# Substitutions in a minibinder against a Brevibacillus SMI1/KNR4 family protein

A tryptophan near the C-terminus was the landmark of this site on the target, an SMI1/KNR4 family protein from Brevibacillus. The site also included hydrophobic helical residues, arginines and a stretch of strand and loop. All binding outcomes and structures described here came from computation, and none was measured.

Target: MYHIMRSLLEGSLMKPDIVPILDALKVRLSKGYTLIQEEYTGDLIDVEFQWNEPASKEEIESFTDKTGWVLPDSYKEFLSIHNGAGLFISETHQIFIHSIEEIMQYHASRDKTYPPSWYHVGTFYGHGEYMYIDSEKVKNGREDYIIIIGVGEVTELPVGFETWLSRLIVSQGNRFWSWDNRIE

Starting 69-residue binder: DESDEEDFLKHLKQFIQNRLARLEESDEYFDEDDLEQVEEDLKFIRKIFLAYFGDGSDDEDEAFEELEE

Structure prediction before any mutation:
């Protein structure tokens, strides 16, 4: 895994590929390495992961046909591996990347003050944060299409889904997008 | 974007160092196997960090890895 990533980075400034990162994470999970250190308490907590079955190509195409939404390539690749997932699940905090069915359920009950181009791809339980992808930004070739909505705060990440996922994994499920505001 | 990447890497390095320091201060609450698991996970994170931003200098990468262990 490291050799492939290093080779890509040495050749050019490239976005990370999610497949090697997911594979490396799953190898470590298979060894029982599920203990992380919670940032604020310093406590070691045991976490779980849930990996849904892949979405078929037809299921992804049906989703985009019905909604008119445009998906980033890396997010589409993720769905083809897992149609949703639970990440770093503990008693108090859970991170979910939603399945296509869940996205459609959230859309049916969405807050209509949000743009109709936003689709709800993730939820950070325990933090009260929701992650959206802005279809119009993806359609226009922009890379800043991830929107995270918290209490009284809207954050547009300057990175795509592949980088968001990679950073989430290397930070052990920590909300790295809040690190710029941290008091040291 | 280059500034964003540099800011993330700076905070990640500090996060890893702070976690290692807290583990040494709190080792009476963790058994040896739990501490070994966390240390191995942090080494894994560090190796991904180096692969993500390494320029291919093996000597620098090895020195960085040795200092962080």
């Amino acid at each position: 895994m490291y050799h492939i990533m290093r080779s890509l980075l040495e050749g050019s400034l490239m976005k990370p590929d999610i497949v090697p990162i997911l594979d490396a994470l799953k190898v470590r999970l298979s060894k029982g390495y599920t203990l992380i250190q919670e940032e604020y308490t310093g406590d070691l907590i045991d976490v779980e992961f849930q990996w849904n079955e892949p979405a078929s190509k037809e299921e992804i195409e049906s989703f985009t046909d019905k909604t008119g939404w445009v998906l980033p390539d890396s997010y589409k690749e993720f769905l083809s591996i897992h149609n949703g997932a639970g990440l770093f699940i503990s008693e108090t905090h859970q991170i979910f990347i939603h399945s296509i069915e869940e996205i459609m359920q959230y859309h049916a009950s969405r807050d209509k003050t949000y743009p109709p181009s936003w689709y709800h791809v993730g939820t950070f339980y325990g933090h009260g944060e929701y992650m959206y992808i802005d279809s119009e930004k993806v359609k226009n070739g922009r890379e800043d299409y991830i929107i995270i909505i918290g209490v009284g705060e809207v954050t547009e990440l300057p990175v795509g889904f592949e980088t968001w996922l990679s950073r989430l994994i290397v930070s052990q499920g920590n909300r790295f997008w809040s690190w710029d505001n941290r008091i040291e | 974007d280059e500034s964003d990447e540099e800011d993330f890497l700076k905070h990640l390095k500090q996060f890893i160092q702070n976690r290692l320091a807290r583990l040494e201060e709190s080792d009476e609450y963790f058994d040896e196997d739990d501490l070994e698991q966390v240390e191995e996970d942090l080494k894994f994170i560090r190796k991904i960090f180096l692969a993500y931003f390494g320029d291919g200098s093996d000597d620098e990468d090895e020195a960085f890895e040795e200092l962080e262990e």

Initially, binder helix 1 laid Phe8, His11 and Phe15 against that tryptophan, Trp179, while helix 2 met target Arg28, Leu35 and Val170. Each mutant was built from and compared with the baseline, the best design so far, and only improvements were carried forward.

1. F15R/L23V was predicted to be neutral. In helix 1, Phe15 had covered target Ser171, Asn174 and Trp179; arginine kept only the tryptophan, and the shorter Val23 no longer reached target Leu44. A new hydrogen bond from binder Arg22 to the target's Gly42 backbone may have compensated.

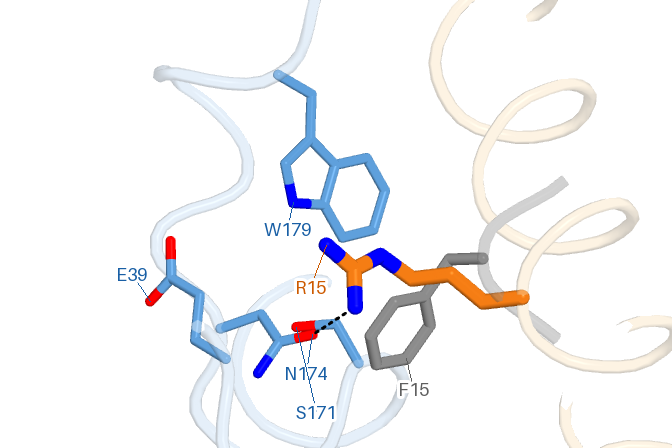
F15R near target Ser171, Asn174 and Trp179, with the old side chain gray, the new one orange and target residues blue. Only one of the repeated predictions is pictured each time, with dashes for its possible hydrogen bonds; the text follows the consensus of the predictions, so the two can differ.

2. Y52L/G56A left predicted binding about the same. Leu52 in helix 2 gave up the tyrosine's contact with target Pro16, suggesting that it contributed little. Loop position 56 had no steady target partner either way.

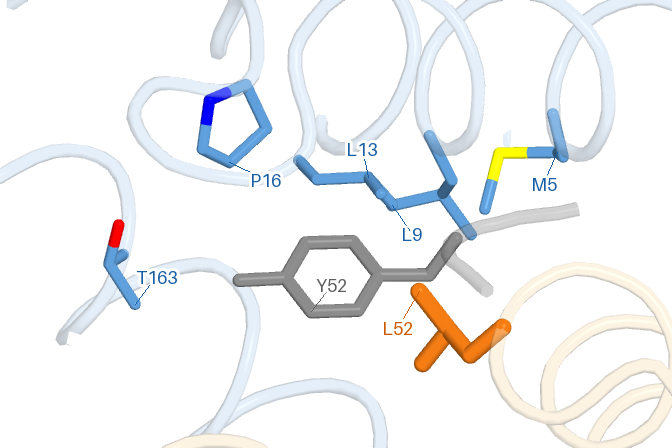
Y52L with target Leu9, Leu13 and Pro16.

3. H11N/R19Q was predicted to boost binding and became the baseline. In helix 1, Asn11 stayed against target Trp179 but traded a hydrogen bond to its backbone for one to Asp180. Gln19 dropped arginine's bond to target Gln172 and bonded to both backbone and side chain of target Gln37. Amides both donate and accept hydrogen bonds, which may suit these polar spots, although the pose also shifted.

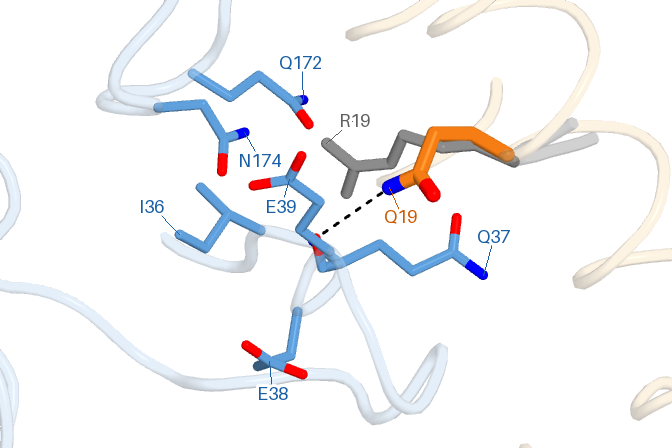
R19Q with target Gln37 and Gln172.

4. With Q37E/D41G the modelled interface improved, and both helix 2 substitutions were kept. Glu37 retained packing against target Tyr33 and Leu35 and added a hydrogen bond to the latter's backbone, despite the like charge of target Asp46 nearby. Gly41 surrendered a salt bridge to target Arg28, which now bonded to the backbone of binder Glu40. Removing a side chain perhaps let the helix settle closer.

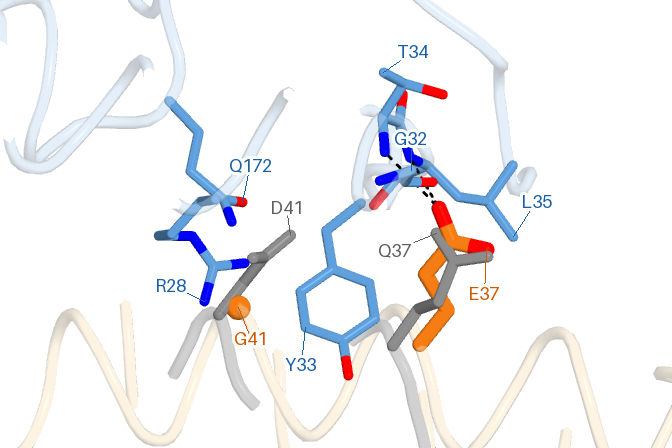
Q37E/D41G with target Arg28, Tyr33 and Leu35.

5. E40D/I45S/R46A/I48L, all in helix 2, was predicted to be beneficial and was carried forward. As the pose shifted, Asp40 formed a salt bridge with target Arg28. Ser45 kept isoleucine's contact with target Val170 and added a hydrogen bond to its backbone, while Leu48 exchanged target Met5 for Ile21. Position 46 had no steady contact. No single substitution could be credited.

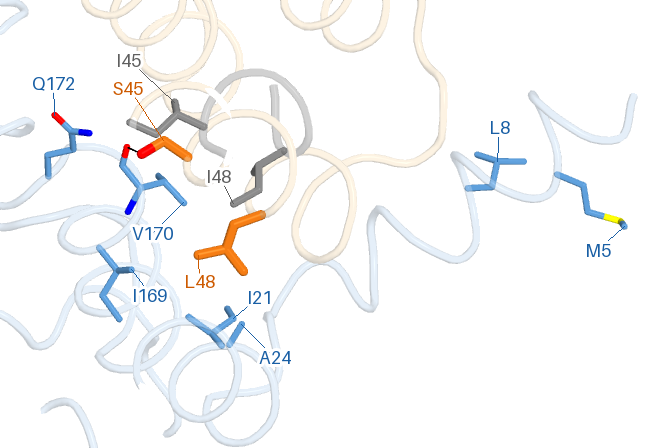
I45S/I48L with target Ile21, Val170 and Gln172.

6. F30Y/D31S/D61F improved the modelled interface and gave the next baseline. In the binder loop, Tyr30 preserved the ring's packing against target Leu44 and added a hydrogen bond to its backbone. That was the likeliest explanation, since neither loop position 31 nor position 61 in helix 3 steadily touched the target, but it was not tested alone.

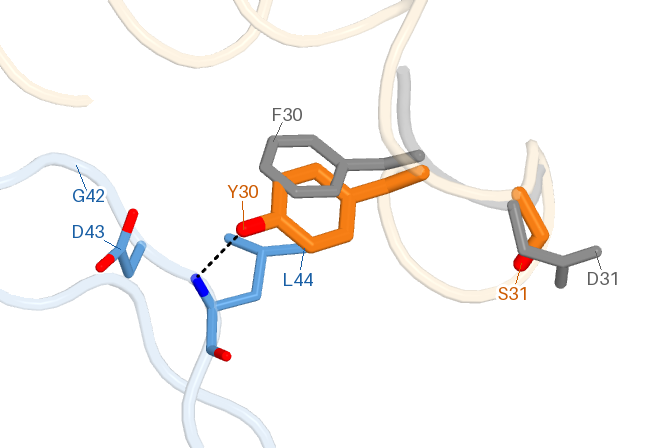
F30Y/D31S with target Gly42, Asp43 and Leu44.

7. D1G/E5D/L23I/Y52D made no appreciable difference to predicted binding. Asp5 in helix 1 gained a salt bridge to target Arg167, whereas Asp52 lost tyrosine's hold on target Pro20 and Ile21, and Ile23 loosened from target Gln37. The binder's first residue stayed peripheral. Gains and losses may have cancelled.

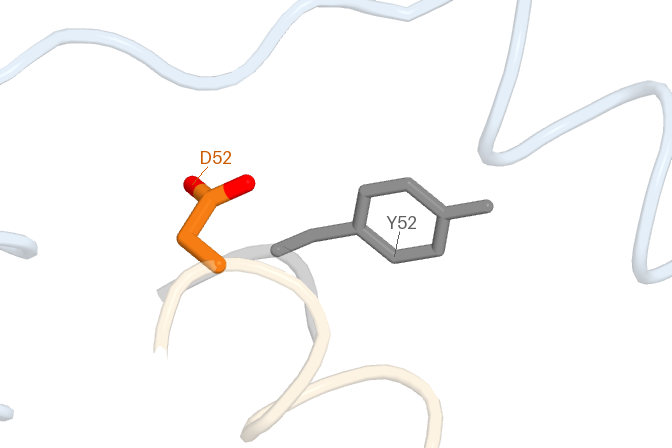
Y52D, with the old binder superimposed on the new pose and no target residue near enough to draw.

8. F8D/L35E was predicted to be strongly deleterious, and the binder could no longer be placed reliably. Phe8 had nestled against target Arg167, Val170 and Phe176, whereas binder Leu35 in helix 2 only grazed target Leu44. Putting a carboxylate into a largely hydrophobic patch was the probable cause, though Glu35 could have disturbed the binder's fold.

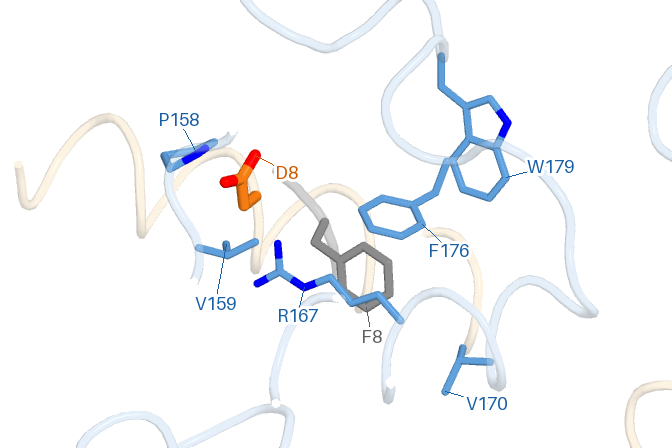
F8D with target Arg167, Val170 and Phe176.

9. For E2A/L35I, the prediction was neutral. Position 2 in helix 1 made no steady contact, and Ile35 skimmed target Leu44 as leucine had. Binder Phe8 picked up target Trp179 without evident benefit.

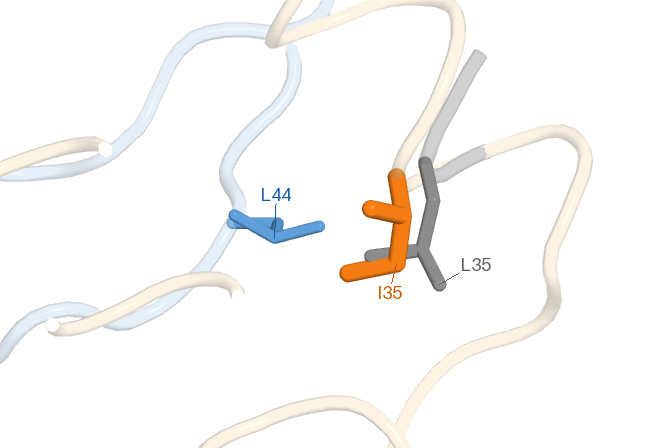
L35I with target Leu44.

10. S3T/L12A/Y52L neither boosted nor diminished predicted binding. In helix 1, position 3 stayed off the interface and Ala12 largely withdrew from target Val170 and Trp179. Leu52 swapped target Pro20 for Pro16. The shifted pose gave binder Phe8, Phe15 and Leu48 additional packing, possibly offsetting the smaller side chains.

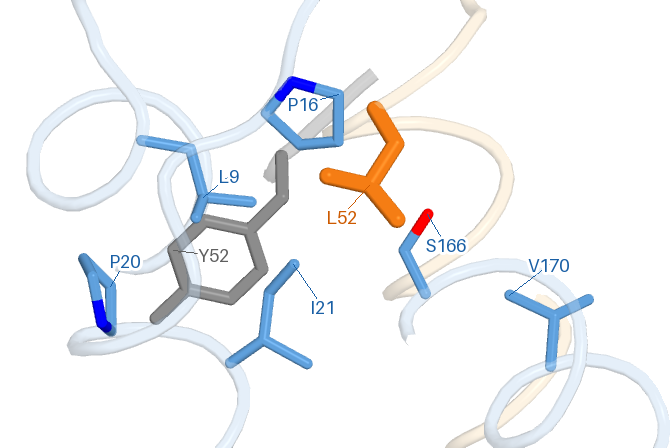
Y52L with target Pro16, Pro20 and Ile21.

11. With F8Y/L12F/L35N the modelled interface deteriorated sharply, leaving no trustworthy binding mode. Binder Phe8 and Leu12 had shared target Val170, so an added hydroxyl and a second ring may have overcrowded that patch. However, binder position 35 also turned polar, as in mutant 8, so a need for hydrophobicity there remained possible.

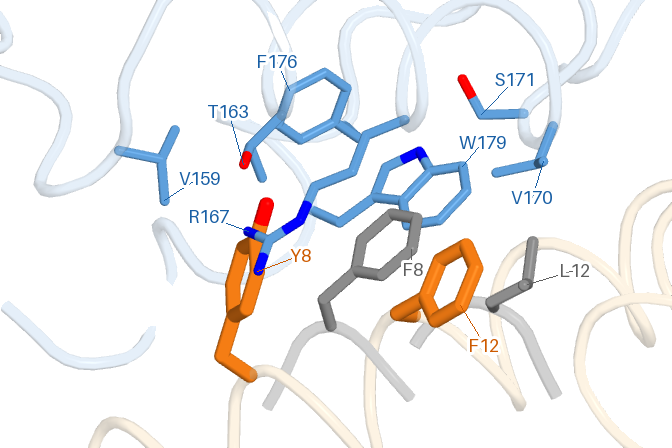
F8Y/L12F superimposed on the earlier design's pose, with target Val170, Phe176 and Trp179.

12. N11Y/R22Y/D40W was predicted to diminish binding. All three rings found packing in a shifted pose, but Trp40 forfeited the salt bridge to target Arg28, and Tyr22 in helix 1 lost arginine's hydrogen bond to the target's Glu39 backbone. Extra bulk apparently could not replace well-placed polar contacts.

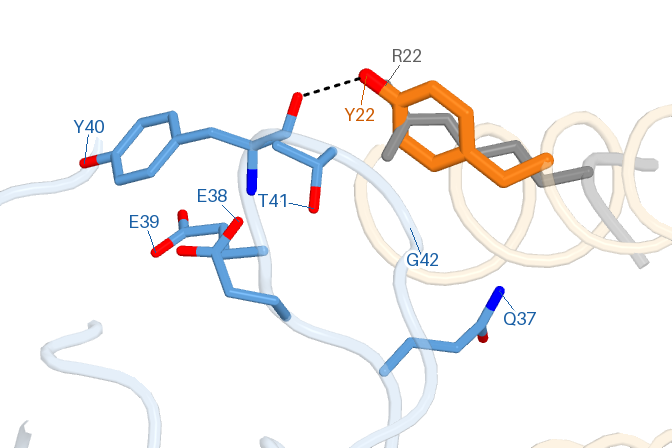
R22Y with target Glu39, Tyr40, Thr41 and Gly42.

13. D4E/Y30V brought a large predicted loss of binding. In helix 1, Glu4 retained aspartate's contact with target Pro158 and salt bridge to Arg167. Val30 still touched target Leu44 but lost the hydrogen bond to its backbone. The pose moved, and binder Val38 left target Ile36. Either the missing tyrosine or the longer acid could have been responsible; the contacts hardly explained so large an effect.

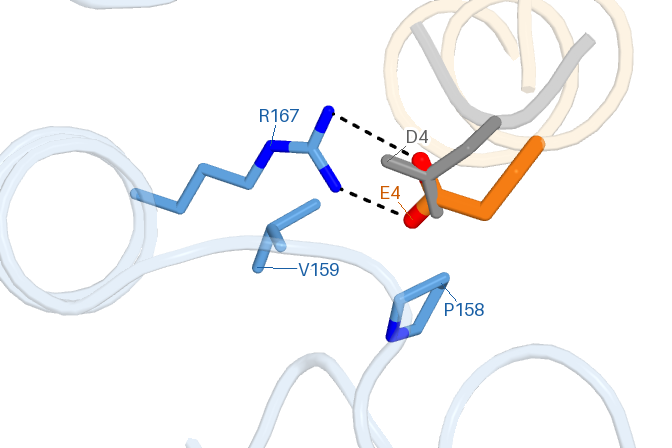
D4E with target Pro158, Val159 and Arg167.

14. E6Q/F53M was predicted to be beneficial and became the baseline. In helix 2, Met53 kept phenylalanine's contacts with target Ser166 and Arg167 but left Pro16 for Ile21 and Val170 as the pose adjusted. Flexible methionine plausibly fitted this hydrophobic surface better than a rigid ring. Position 6 in helix 1 had no steady contact, though removing its charge may have helped.

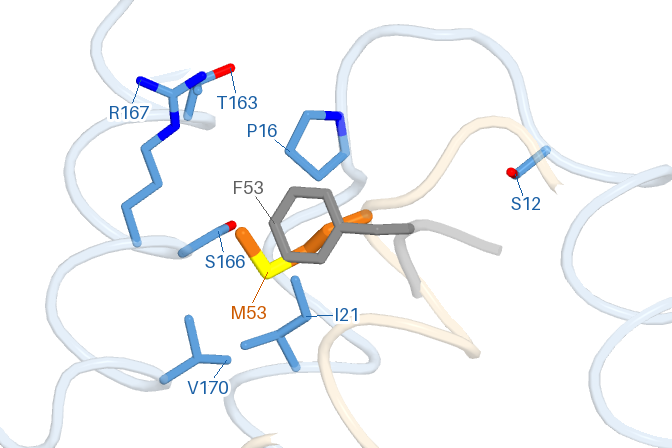
F53M with target Ile21, Ser166, Arg167 and Val170.

15. Y52L/D55P was predicted to be deleterious. Loop residue Pro55 lost aspartate's contact with target Met14, Leu52 traded target Pro20 for Pro16, and binder Met53 slipped off target Ile21 and Ser166. Because Y52L had appeared in neutral mutants, proline's constrained backbone was the stronger suspect, although those mutants lacked Met53.

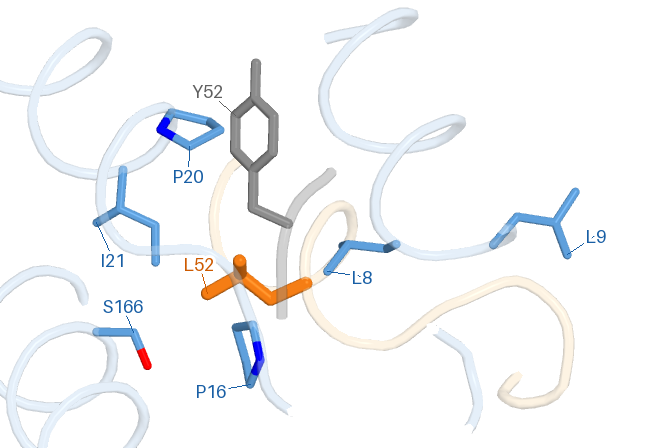
Y52L with target Pro16, Pro20, Ile21 and Ser166.

16. E5A/L23I was predicted to be neutral. Position 5 only brushed target Arg167 with either side chain. Ile23 and binder Gln19 lost packing against target Gln37, while binder Arg22 moved onto that residue and target Gly42, perhaps making up the difference.

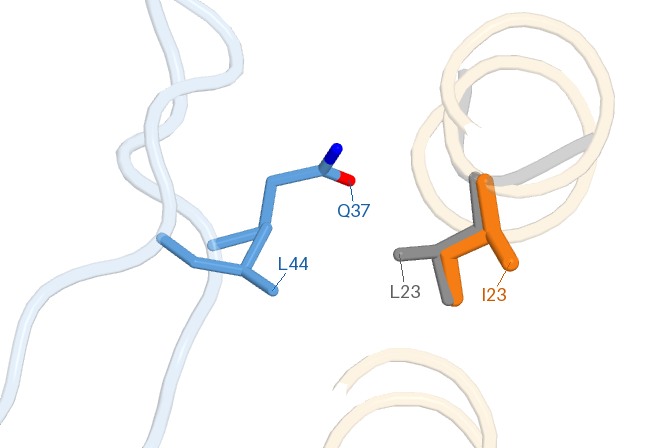
L23I with target Gln37 and Leu44.

The best design was mutant 14, which accumulated the substitutions of mutants 3, 4, 5 and 6 along with its own. Its interface was modelled with confidence, and its predicted binding was far better than that of the start.

Final binder: DESDEQDFLKNLKQFIQNQLARLEESDEYYSEDDLEEVEDGLKFSAKLFLAYMGDGSDDEFEAFEELEE

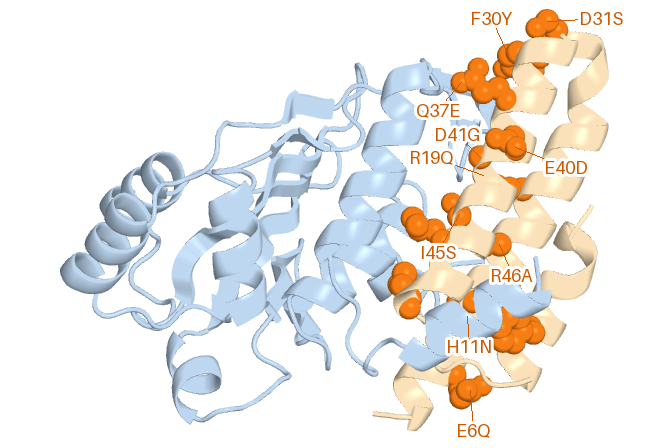
The final complex, with the target pale blue, the binder pale orange and side chains that differ from the start as orange spheres.

The predictions favored a hydrophobic centre of closely fitting side chains: binder Phe8, Leu12 and Phe15 across target Val170, Phe176 and Trp179, with binder Phe44, Leu48 and Met53 covering target Ile21, Ala24 and Val170. Around it, they favored amides at binder positions 11 and 19, small residues at 41 and 45, and binder Asp4 and Asp40 opposite target Arg167 and Arg28. Hydrogen bonds to the target backbone, from binder Gln19, Tyr30, Glu37 and Ser45, recurred among the improvements, although each arrived with other substitutions.

Binder positions 5, 23 and 52 tolerated change, and even F15R and L12A appeared in neutral mutants. The predictions argued against combinations that made positions 8 and 35 more polar, replaced Arg22 and Asp40 with aromatics, shrank Tyr30 while lengthening Asp4, or paired Pro55 with Leu52.